# Side-chain substitutions in a nanobody against a plant dioxygenase domain

A surface that mixes exposed hydrophobic groups with charges poses a double problem: a binder must cover the former without burying the latter unpaired. The site examined here, on a non-haem dioxygenase N-terminal domain-containing protein from Pentapetalae, set phenylalanines among glutamates and arginines on helices and loops. All structures were computed, and each change in binding reflects how a model rated the predicted interface, with nothing measured.

Target sequence: MPMLALPSLQPPPSMDHQTEQKPLVFDASVLRYESNVPAQFIWPEDEKPCAEPPPPLLVHPIDLGAVLSGDPLAISNATRLVNDACQKHGFFLVVNHGVNSQLIKEAHKNIDFFFGMPLSEKQRAQRKPGDHCGYASSFTGRFSSKLPWKETLSFRYCSDHQSSNIVENYFVNVMGEEFRQFGRLYQDYCEAMSTLSLGIMELLG

Starting nanobody: EVQLVESGGGVVQPGGSLRLSCVASRIISILHFMAWYRQTPGNQRDWLATIIGEGITDYADSVKGRFTVSRDNAKNTVYLQMNSLRPEDTALYYCRDLIWNYWGQGTLVTVSS

In silico complex, binder last:
């Protein structure tokens, strides 16, 4: 099953049981991980792409199976491994995290399809002035005759029960009714990642 | 140039069934994110159904329960099964690739006694 990098949900939230009503902004461009090679690696963000992939990093995944079941020895061991990985690499990988593997696969595949759309279709979700959410590229913001260098798509997510369809509704509003289930996919993905991130934060705390 | 080809339209009695097919002209077209529409003369195309990937589907209220969208990956084909057809289902039916914004030429369905 795919290995997860947790880039957009890493900041520790308040542990006040998600009664904080501040929506998160999810950056879907991090899902543009096309190759899910058995090497279970995610490229560090600060490295630029090459014509060939760099050699695989030897990063051992942290097994969350017994951790999530509450085994105190497993929790202690995983906390040490997480601390070591964060100091060594600035990220860590997990397995047996409990997130549905098909959900992960579909989220990656479908975001690649979104970014592969013609520019005019992606711009239906264009970021509005003063907003942090929407589709953006260096081409649309400012350029001196260069092709787009970087593309992003971001949208708000909130885990409180009153906003259970915020992502789904976003995609319907900007892309049309045809995209309802596309939006539902990312609603479900964000919920799964939020739940996992909170569980991991409790581990570190 | 990729071209979508719809087929399976025809004349059918009220209460009858038809199955429409949509294939791409190129084998590399995966038909991953597809939708069906219909159009009556003088009107805009109405969205009917969407299929994403291995079977994530959604339907317009007007056809929910009567129409089913599906795909056959081995044949690179998307289908629209239409049951309990009514005279108001008479229209030109189109498939659309939502990733590349390709449309087919349409296949005519006529429901009449």
């Amino acid at each position: 099953m795919p290995m997860l990098a947790l880039p957009s949900l890493q900041p520790p939230p308040s542990m006040d049981h998600q009664t904080e009503q501040k929506p998160l902004v999810f950056d879907a461009s991090v899902l543009r991980y096309e190759s899910n090679v058995p090497a279970q690696f995610i490229w560090p963000e600060d490295e630029k792409p090459c014509a060939e992939p760099p050699p695989p990093l030897l990063v051992h995944p942290i097994d969350l199976g017994a951790v999530l079941s509450g085994d105190p020895l497993a929790i202690s061991n995983a906390t040490r491994l997480v601390n070591d990985a964060c100091q060594k690499h600035g990220f860590f990988l997990v397995v047996n995290h409990g997130v549905n593997s098909q959900l992960i696969k579909e989220a990656h595949k479908n975001i690649d399809f979104f970014f592969g759309m013609p520019l005019s279709e992606k711009q239906r979700a264009q970021r509005k002035p003063g907003d942090h959410c929407g589709y953006a590229s260096s081409f649309t913001g400012r350029f001196s005759s260069k092709l787009p260098w970087k593309e992003t798509l971001s949208f708000r997510y909130c885990s409180d029960h009153q906003s259970s369809n915020i992502v789904e509704n976003y995609f319907v509003n900007v892309m049309g009714e045809e995209f309802r289930q596309f939006g539902r996919l990312y609603q479900d993905y964000c919920e799964a990642m939020s739940t996992l991130s909170l569980g991991i934060m409790e581990l570190l705390g | 140039e990729v071209q979508l080809v719809e087929s399976g339209g025809g004349v059918v009695q009220p209460g009858g069934s038809l199955r429409l097919s949509c294939v791409a002209s190129r084998i590399i077209s995966i038909l991953h994110f597809m939708a069906w529409y219909r159009q009556t003369p003088g009107n805009q195309r109405d969205w009917l159904a969407t299929i994403i990937g291995e079977g994530i589907t959604d339907y317009a209220d007007s056809v929910k329960g009567r129409f089913t969208v599906s795909r056959d990956n081995a044949k690179n084909t998307v289908y629209l099964q239409m049951n309990s057809l009514r005279p108001e289902d008479t229209a030109l039916y189109y498939c659309r690739d939502l990733i590349w914004n390709y449309w087919g030429q349409g296949t005519l369905v006529t429901v009449s006694s």

Residues were numbered sequentially along each chain, without an antibody numbering scheme. All substitutions were in the nanobody, and each variant was built on and compared with the best design so far, called the reference.

## Variant 1: H32N

H32 in CDR1 hydrogen-bonded to target N110 and lay against target K109 and F113. In terms of predicted binding, H32N was a large step backward. No reliable pose emerged. Asparagine can form hydrogen bonds, but may have been a poor replacement for a ring beside F113.

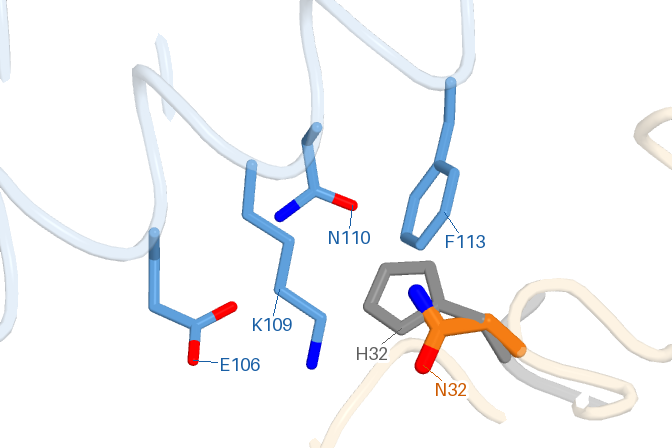
H32N near target K109, N110 and F113, with the old side chain in gray, the new in orange and target residues in blue. These views use one predicted model apiece and draw its polar contacts as dashes; a bond that most other predictions lack is treated as absent in the text.

## Variant 2: I52L

I52 in CDR2 touched target Q181 and F182. I52L was expected to improve binding and became the reference. Leucine contacted only F182, so the contacts did not explain the gain. Moving the branch point away from the backbone may have eased the fit.

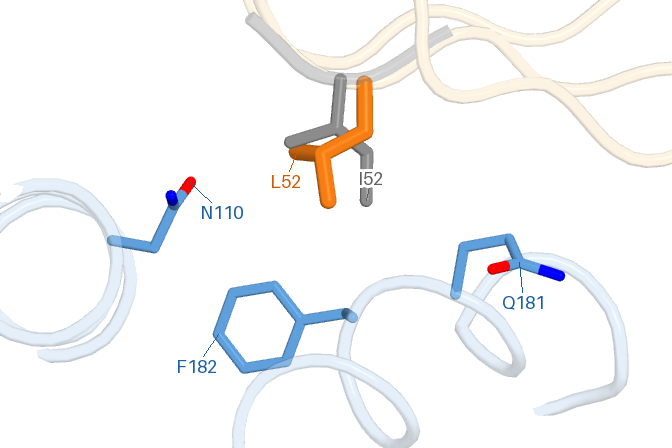
I52L beside target Q181 and F182.

## Variant 3: L52R/D58E/W100Y

In CDR2, L52 rested on target F182, while D58 formed a salt bridge with target R180 and touched Q181. W100 in CDR3 covered target G116 and P118. Predicted binding after L52R/D58E/W100Y was sharply reduced, and the complex could not be modelled with confidence. Placing a charge against F182 was one possible cause, though no substitution was isolated.

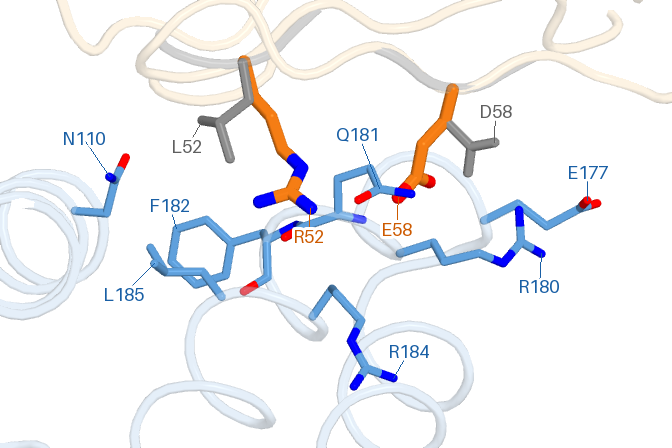
D58E and L52R overlaid on the reference pose, near target R180, Q181 and F182.

## Variant 4: L52Y/I56H/W100V

This variant again changed L52, on target F182, and W100, on target G116 and P118, along with CDR2 residue I56, which touched target Q181. The combination was a large predicted loss, with no dependable pose. Two rings may have crowded CDR2, although the smaller side chain at 100 could also have contributed.

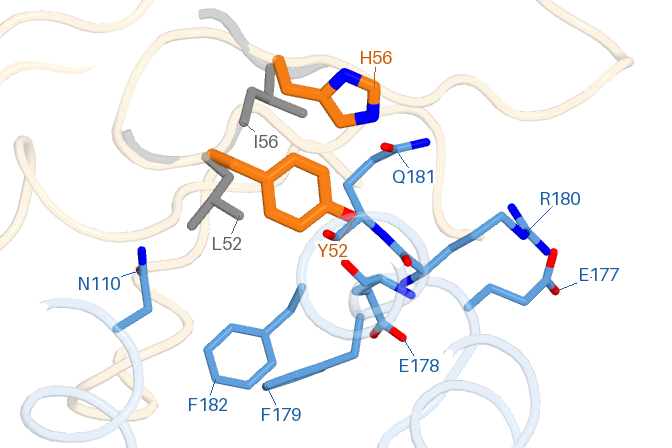
L52Y and I56H overlaid on the reference pose, near target Q181 and F182.

## Variant 5: H32I/D58Q/W100L

H32 engaged target N110 and F113, D58 paired with target R180, and W100 lay over target G116 and P118. In modelled binding, H32I/D58Q/W100L fell far behind the reference, and its placement was uncertain. Isoleucine could not supply the hydrogen bond, nor glutamine the charge, but their effects were not separable.

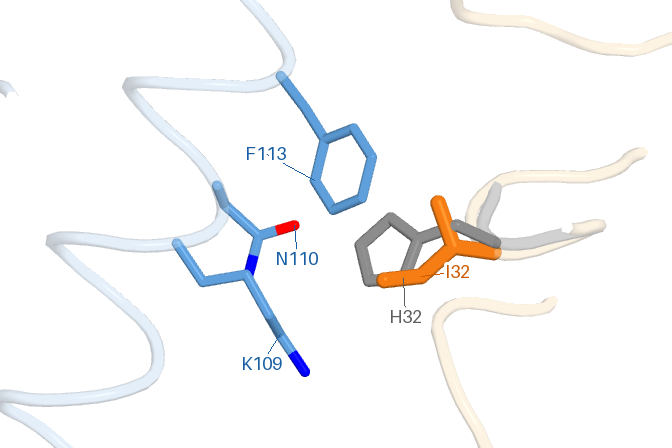
H32I overlaid on the reference pose, near target K109, N110 and F113.

## Variant 6: H32N

H32N was tested on the I52L background, where the histidine bonded to target N110 and touched F113. It was expected to weaken binding greatly. Again no credible pose resulted, suggesting that L52 did not compensate for losing the imidazole.

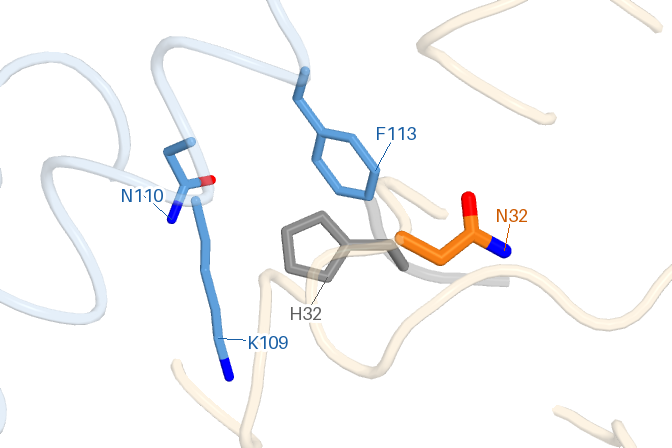
H32N beside target K109, N110 and F113.

## Variant 7: F33I

F33 in CDR1 nestled against target F179 and F182. Computed binding after F33I was much reduced, and the model settled on no trustworthy arrangement. Isoleucine is hydrophobic, but its short, β-branched side chain may have failed to reach both rings.

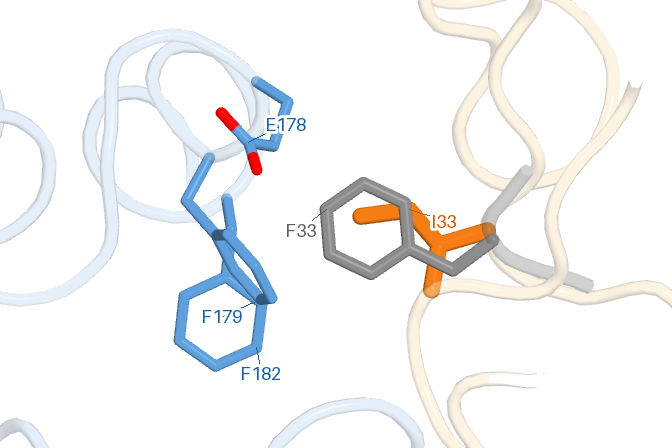
F33I near target E178, F179 and F182.

## Variant 8: N101L

N101 in CDR3 lay against target E121 and hydrogen-bonded to it. N101L was a large loss for predicted binding and yielded no reliable complex. Leucine has no side-chain donor and would probably have shielded the carboxylate from water without offering it a partner.

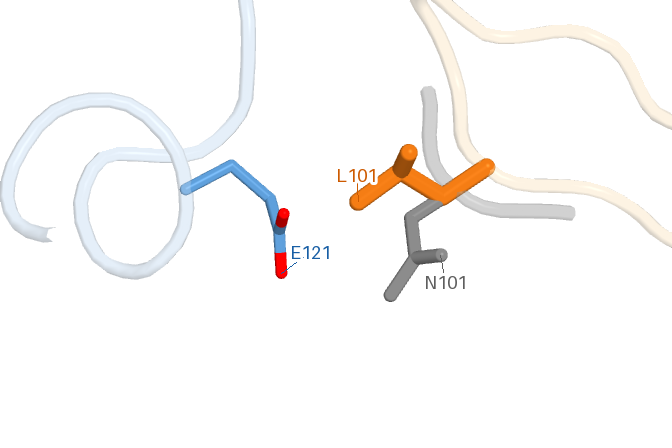
N101L beside target E121.

## Variant 9: N101S

The same asparagine, bonded to target E121, was replaced by serine. In terms of predicted binding, N101S was an improvement, and it became the reference. Serine kept the hydrogen bond and the close contact. Elsewhere, L52 gained target Q181, while CDR3 residues I99 and W100 eased away from target M117 and P118, respectively. A smaller donor may have let the nanobody settle more favorably.

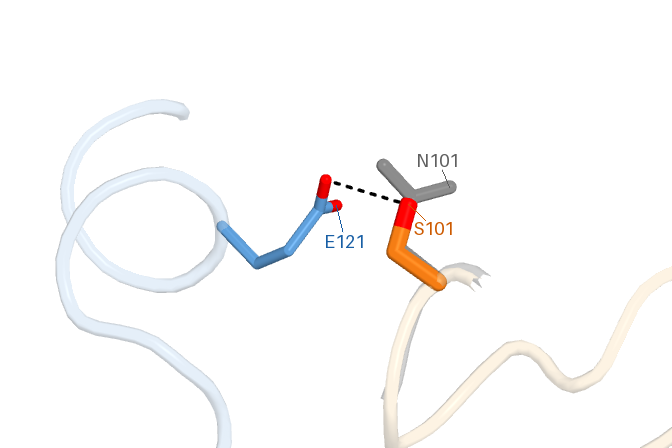
N101S beside target E121.

## Variant 10: H32L/T57H/R96H

H32 contacted target N110 and F113, and T57 in CDR2 grazed target Q181. R96 in CDR3 formed salt bridges with target E121 and E178, despite the like charge of target R124 nearby. H32L/T57H/R96H was expected to weaken binding severely, and no pose was well supported. Losing the hydrogen bond at 32, the positive charge at 96, or both could have been responsible.

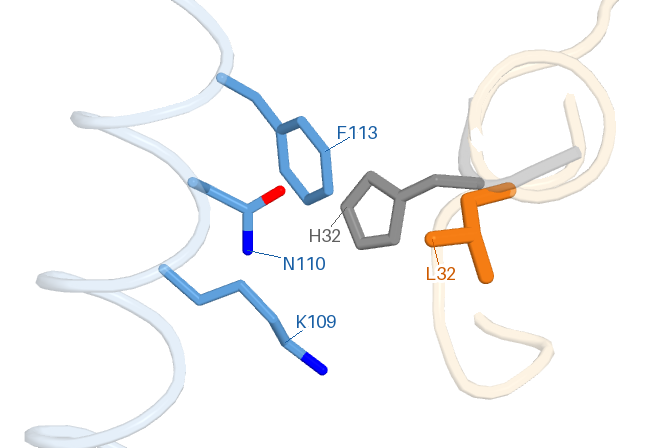
H32L overlaid on the reference pose, near target K109, N110 and F113.

## Variant 11: H32M/T57Y/I99Y

H32 and I99 both touched target F113, with H32 also bonding to N110, while T57 only brushed target Q181. Predicted binding after H32M/T57Y/I99Y was reduced. M32 kept F113 but lost the hydrogen bond, and Y57 remained peripheral. Y99 spread across target F113, G116 and M117 and bonded to the G116 backbone, and F33 also reached F113. However, L52 left target Q181, and the bridge from D58 to target R180 broke. The added contacts apparently did not offset these losses.

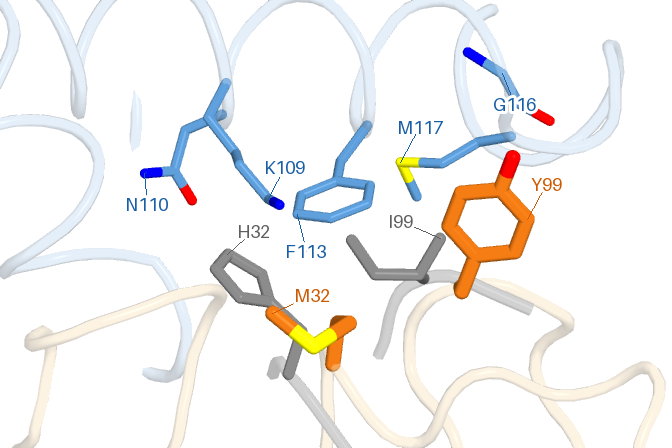
I99Y and H32M near target N110, F113, G116 and M117.

## Variant 12: T50R/R96Y/S101Y

T50 in CDR2 skimmed target E178, R96 bridged target E121 and E178, and S101 bonded to E121. T50R/R96Y/S101Y was a large predicted loss and left the pose unresolved. An arginine at 50 apparently did not make up for the one removed at 96, and the tyrosines may have crowded the glutamates.

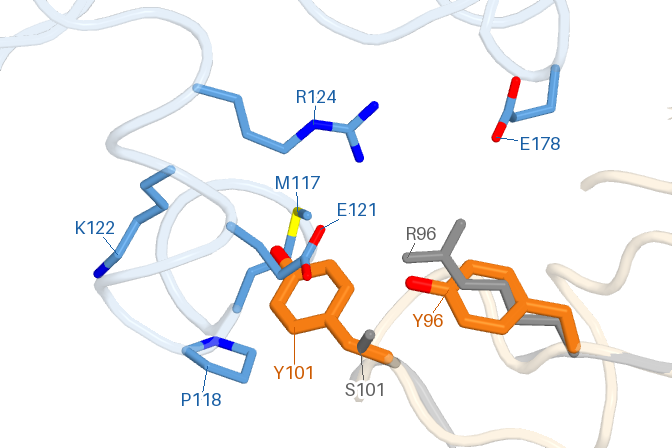
S101Y and R96Y overlaid on the reference pose, near target E121, R124 and E178.

## Variant 13: I30S

I30 in CDR1 had no persistent contact with the target. In predicted binding, I30S was neither a gain nor a loss, and it was not retained. Serine likewise made no steady contact, consistent with a position outside the interface.

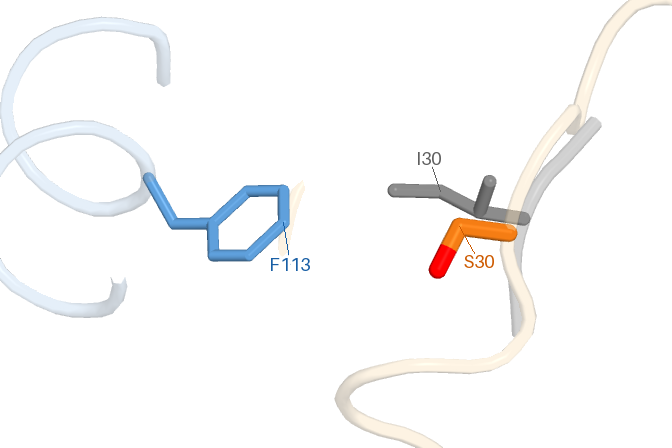
I30S with target F113.

## Variant 14: D58S/I99F/W100K

D58 paired with target R180 and touched Q181, I99 met target F113, and W100 only grazed target G116 and P118. D58S/I99F/W100K was expected to leave binding about as it was, and was not carried forward. S58 kept Q181 but lost the salt bridge, F99 reached target F113, M117 and F182, and K100 brushed P118. Broader packing may have balanced the missing charge pair, or neither may have mattered much.

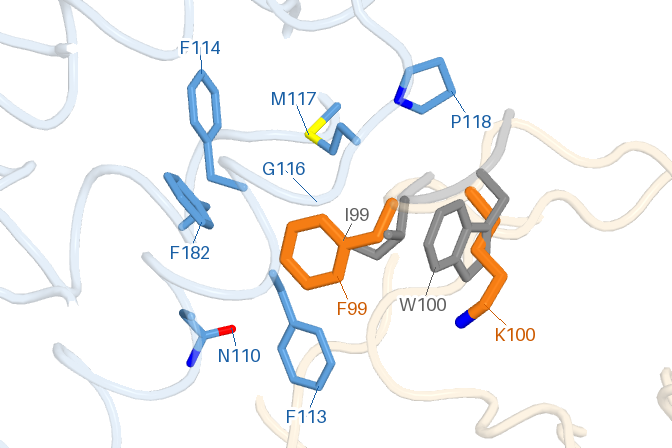
I99F and W100K near target F113, M117, P118 and F182.

## Variant 15: H32N

H32N was examined on the I52L/N101S background, where H32 still engaged target N110 and F113. Computed binding was reduced, though less steeply than before. This time a pose was obtained, and asparagine preserved both interactions. The contacts therefore did not explain the decline, although an amide may have covered F113 less well than a ring.

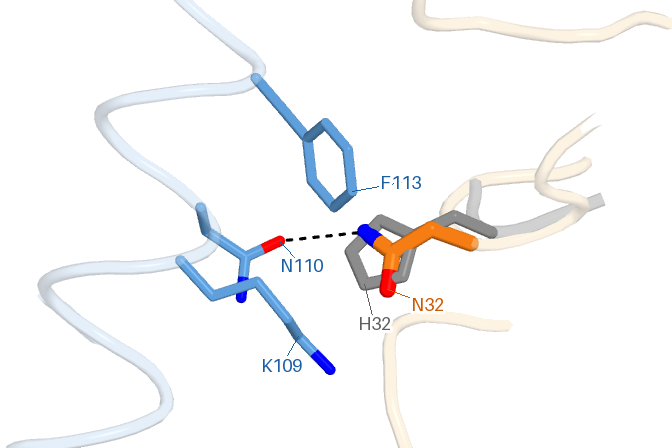
H32N near target K109, N110 and F113.

## Variant 16: F33M/M34A/W100K

F33 lay against target F179 and F182, its CDR1 neighbor M34 had no steady target contact, and W100 skirted target G116 and P118. F33M/M34A/W100K was a predicted gain and became the reference. M33 retained both phenylalanines, A34 stayed out of contact, and K100 grazed P118. T50 now pressed against target E178 and hydrogen-bonded to its backbone. Flexible methionine may have allowed a closer approach, but no single substitution could be credited.

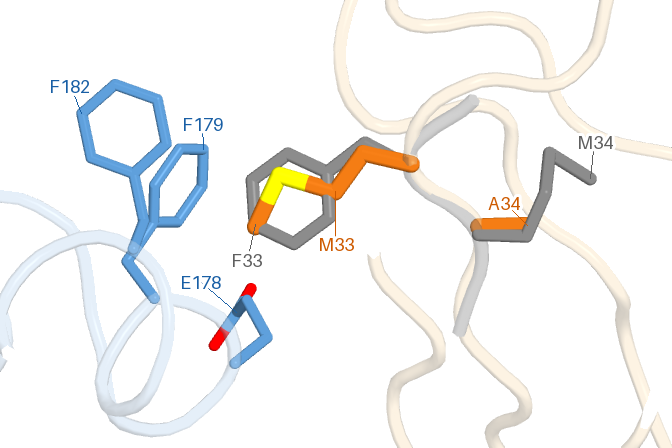
F33M and M34A near target E178, F179 and F182.

## Variant 17: M33Q

M33 contacted target F179 and F182. In terms of predicted binding, M33Q was a large step backward. Glutamine left both rings, bonding to target N110 and touching F113 instead. H32 lost its own bond to N110, T50 lost its packing against target E178, and binder E54 approached the like-charged target E106. Because glutamine and methionine are similar in length, polarity was the likely cause.

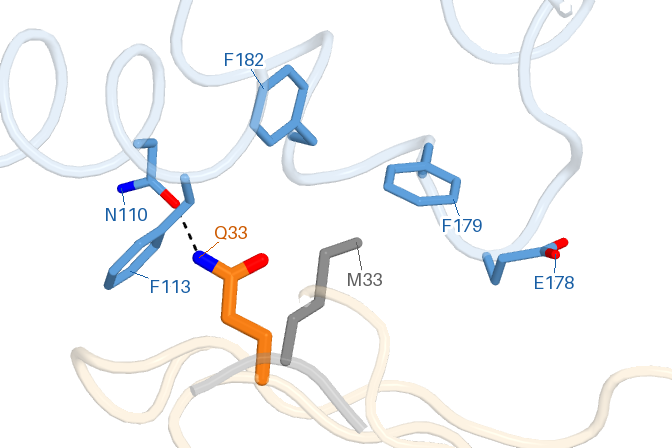
M33Q near target N110, F113, F179 and F182.

## The final design

The best design was variant 16, carrying F33M/M34A/I52L/W100K/N101S. Its predicted binding was far better than that of the start, and its interface was modelled with confidence.

Final nanobody: EVQLVESGGGVVQPGGSLRLSCVASRIISILHMAAWYRQTPGNQRDWLATILGEGITDYADSVKGRFTVSRDNAKNTVYLQMNSLRPEDTALYYCRDLIKSYWGQGTLVTVSS

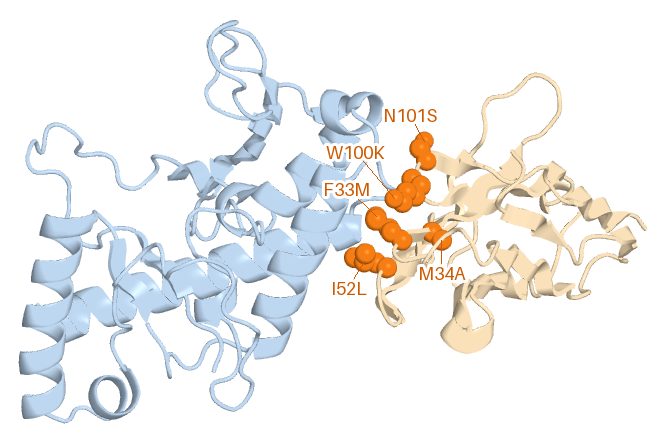
The final complex, with the target in pale blue, the nanobody in pale orange and side chains differing from the start as orange spheres.

## What the predictions favored

At the target's aromatic patch, the predictions favored histidine at binder position 32, meeting N110 and F113, and a long nonpolar side chain at 33, reaching F179 and F182. Leucine was preferred to isoleucine at 52, beside target Q181 and F182. Binder I99 covered target F113, and larger rings there brought no net gain in the combinations tried.

At the target's glutamates, they favored a small donor at 101 for E121. The best design also kept R96 between E121 and E178, with T50, L98 and framework residues Y37 and W47 around E178, although none of these was tested alone. Binder D58 paired with target R180 but appeared dispensable in one combination, and positions 30, 34 and 100 tolerated change.

The predictions argued against replacing H32, placing isoleucine or glutamine at 33, or putting leucine at 101. Removing R96 and introducing arginine or tyrosine at 52 were also disfavored, but only on the evidence of combined substitutions.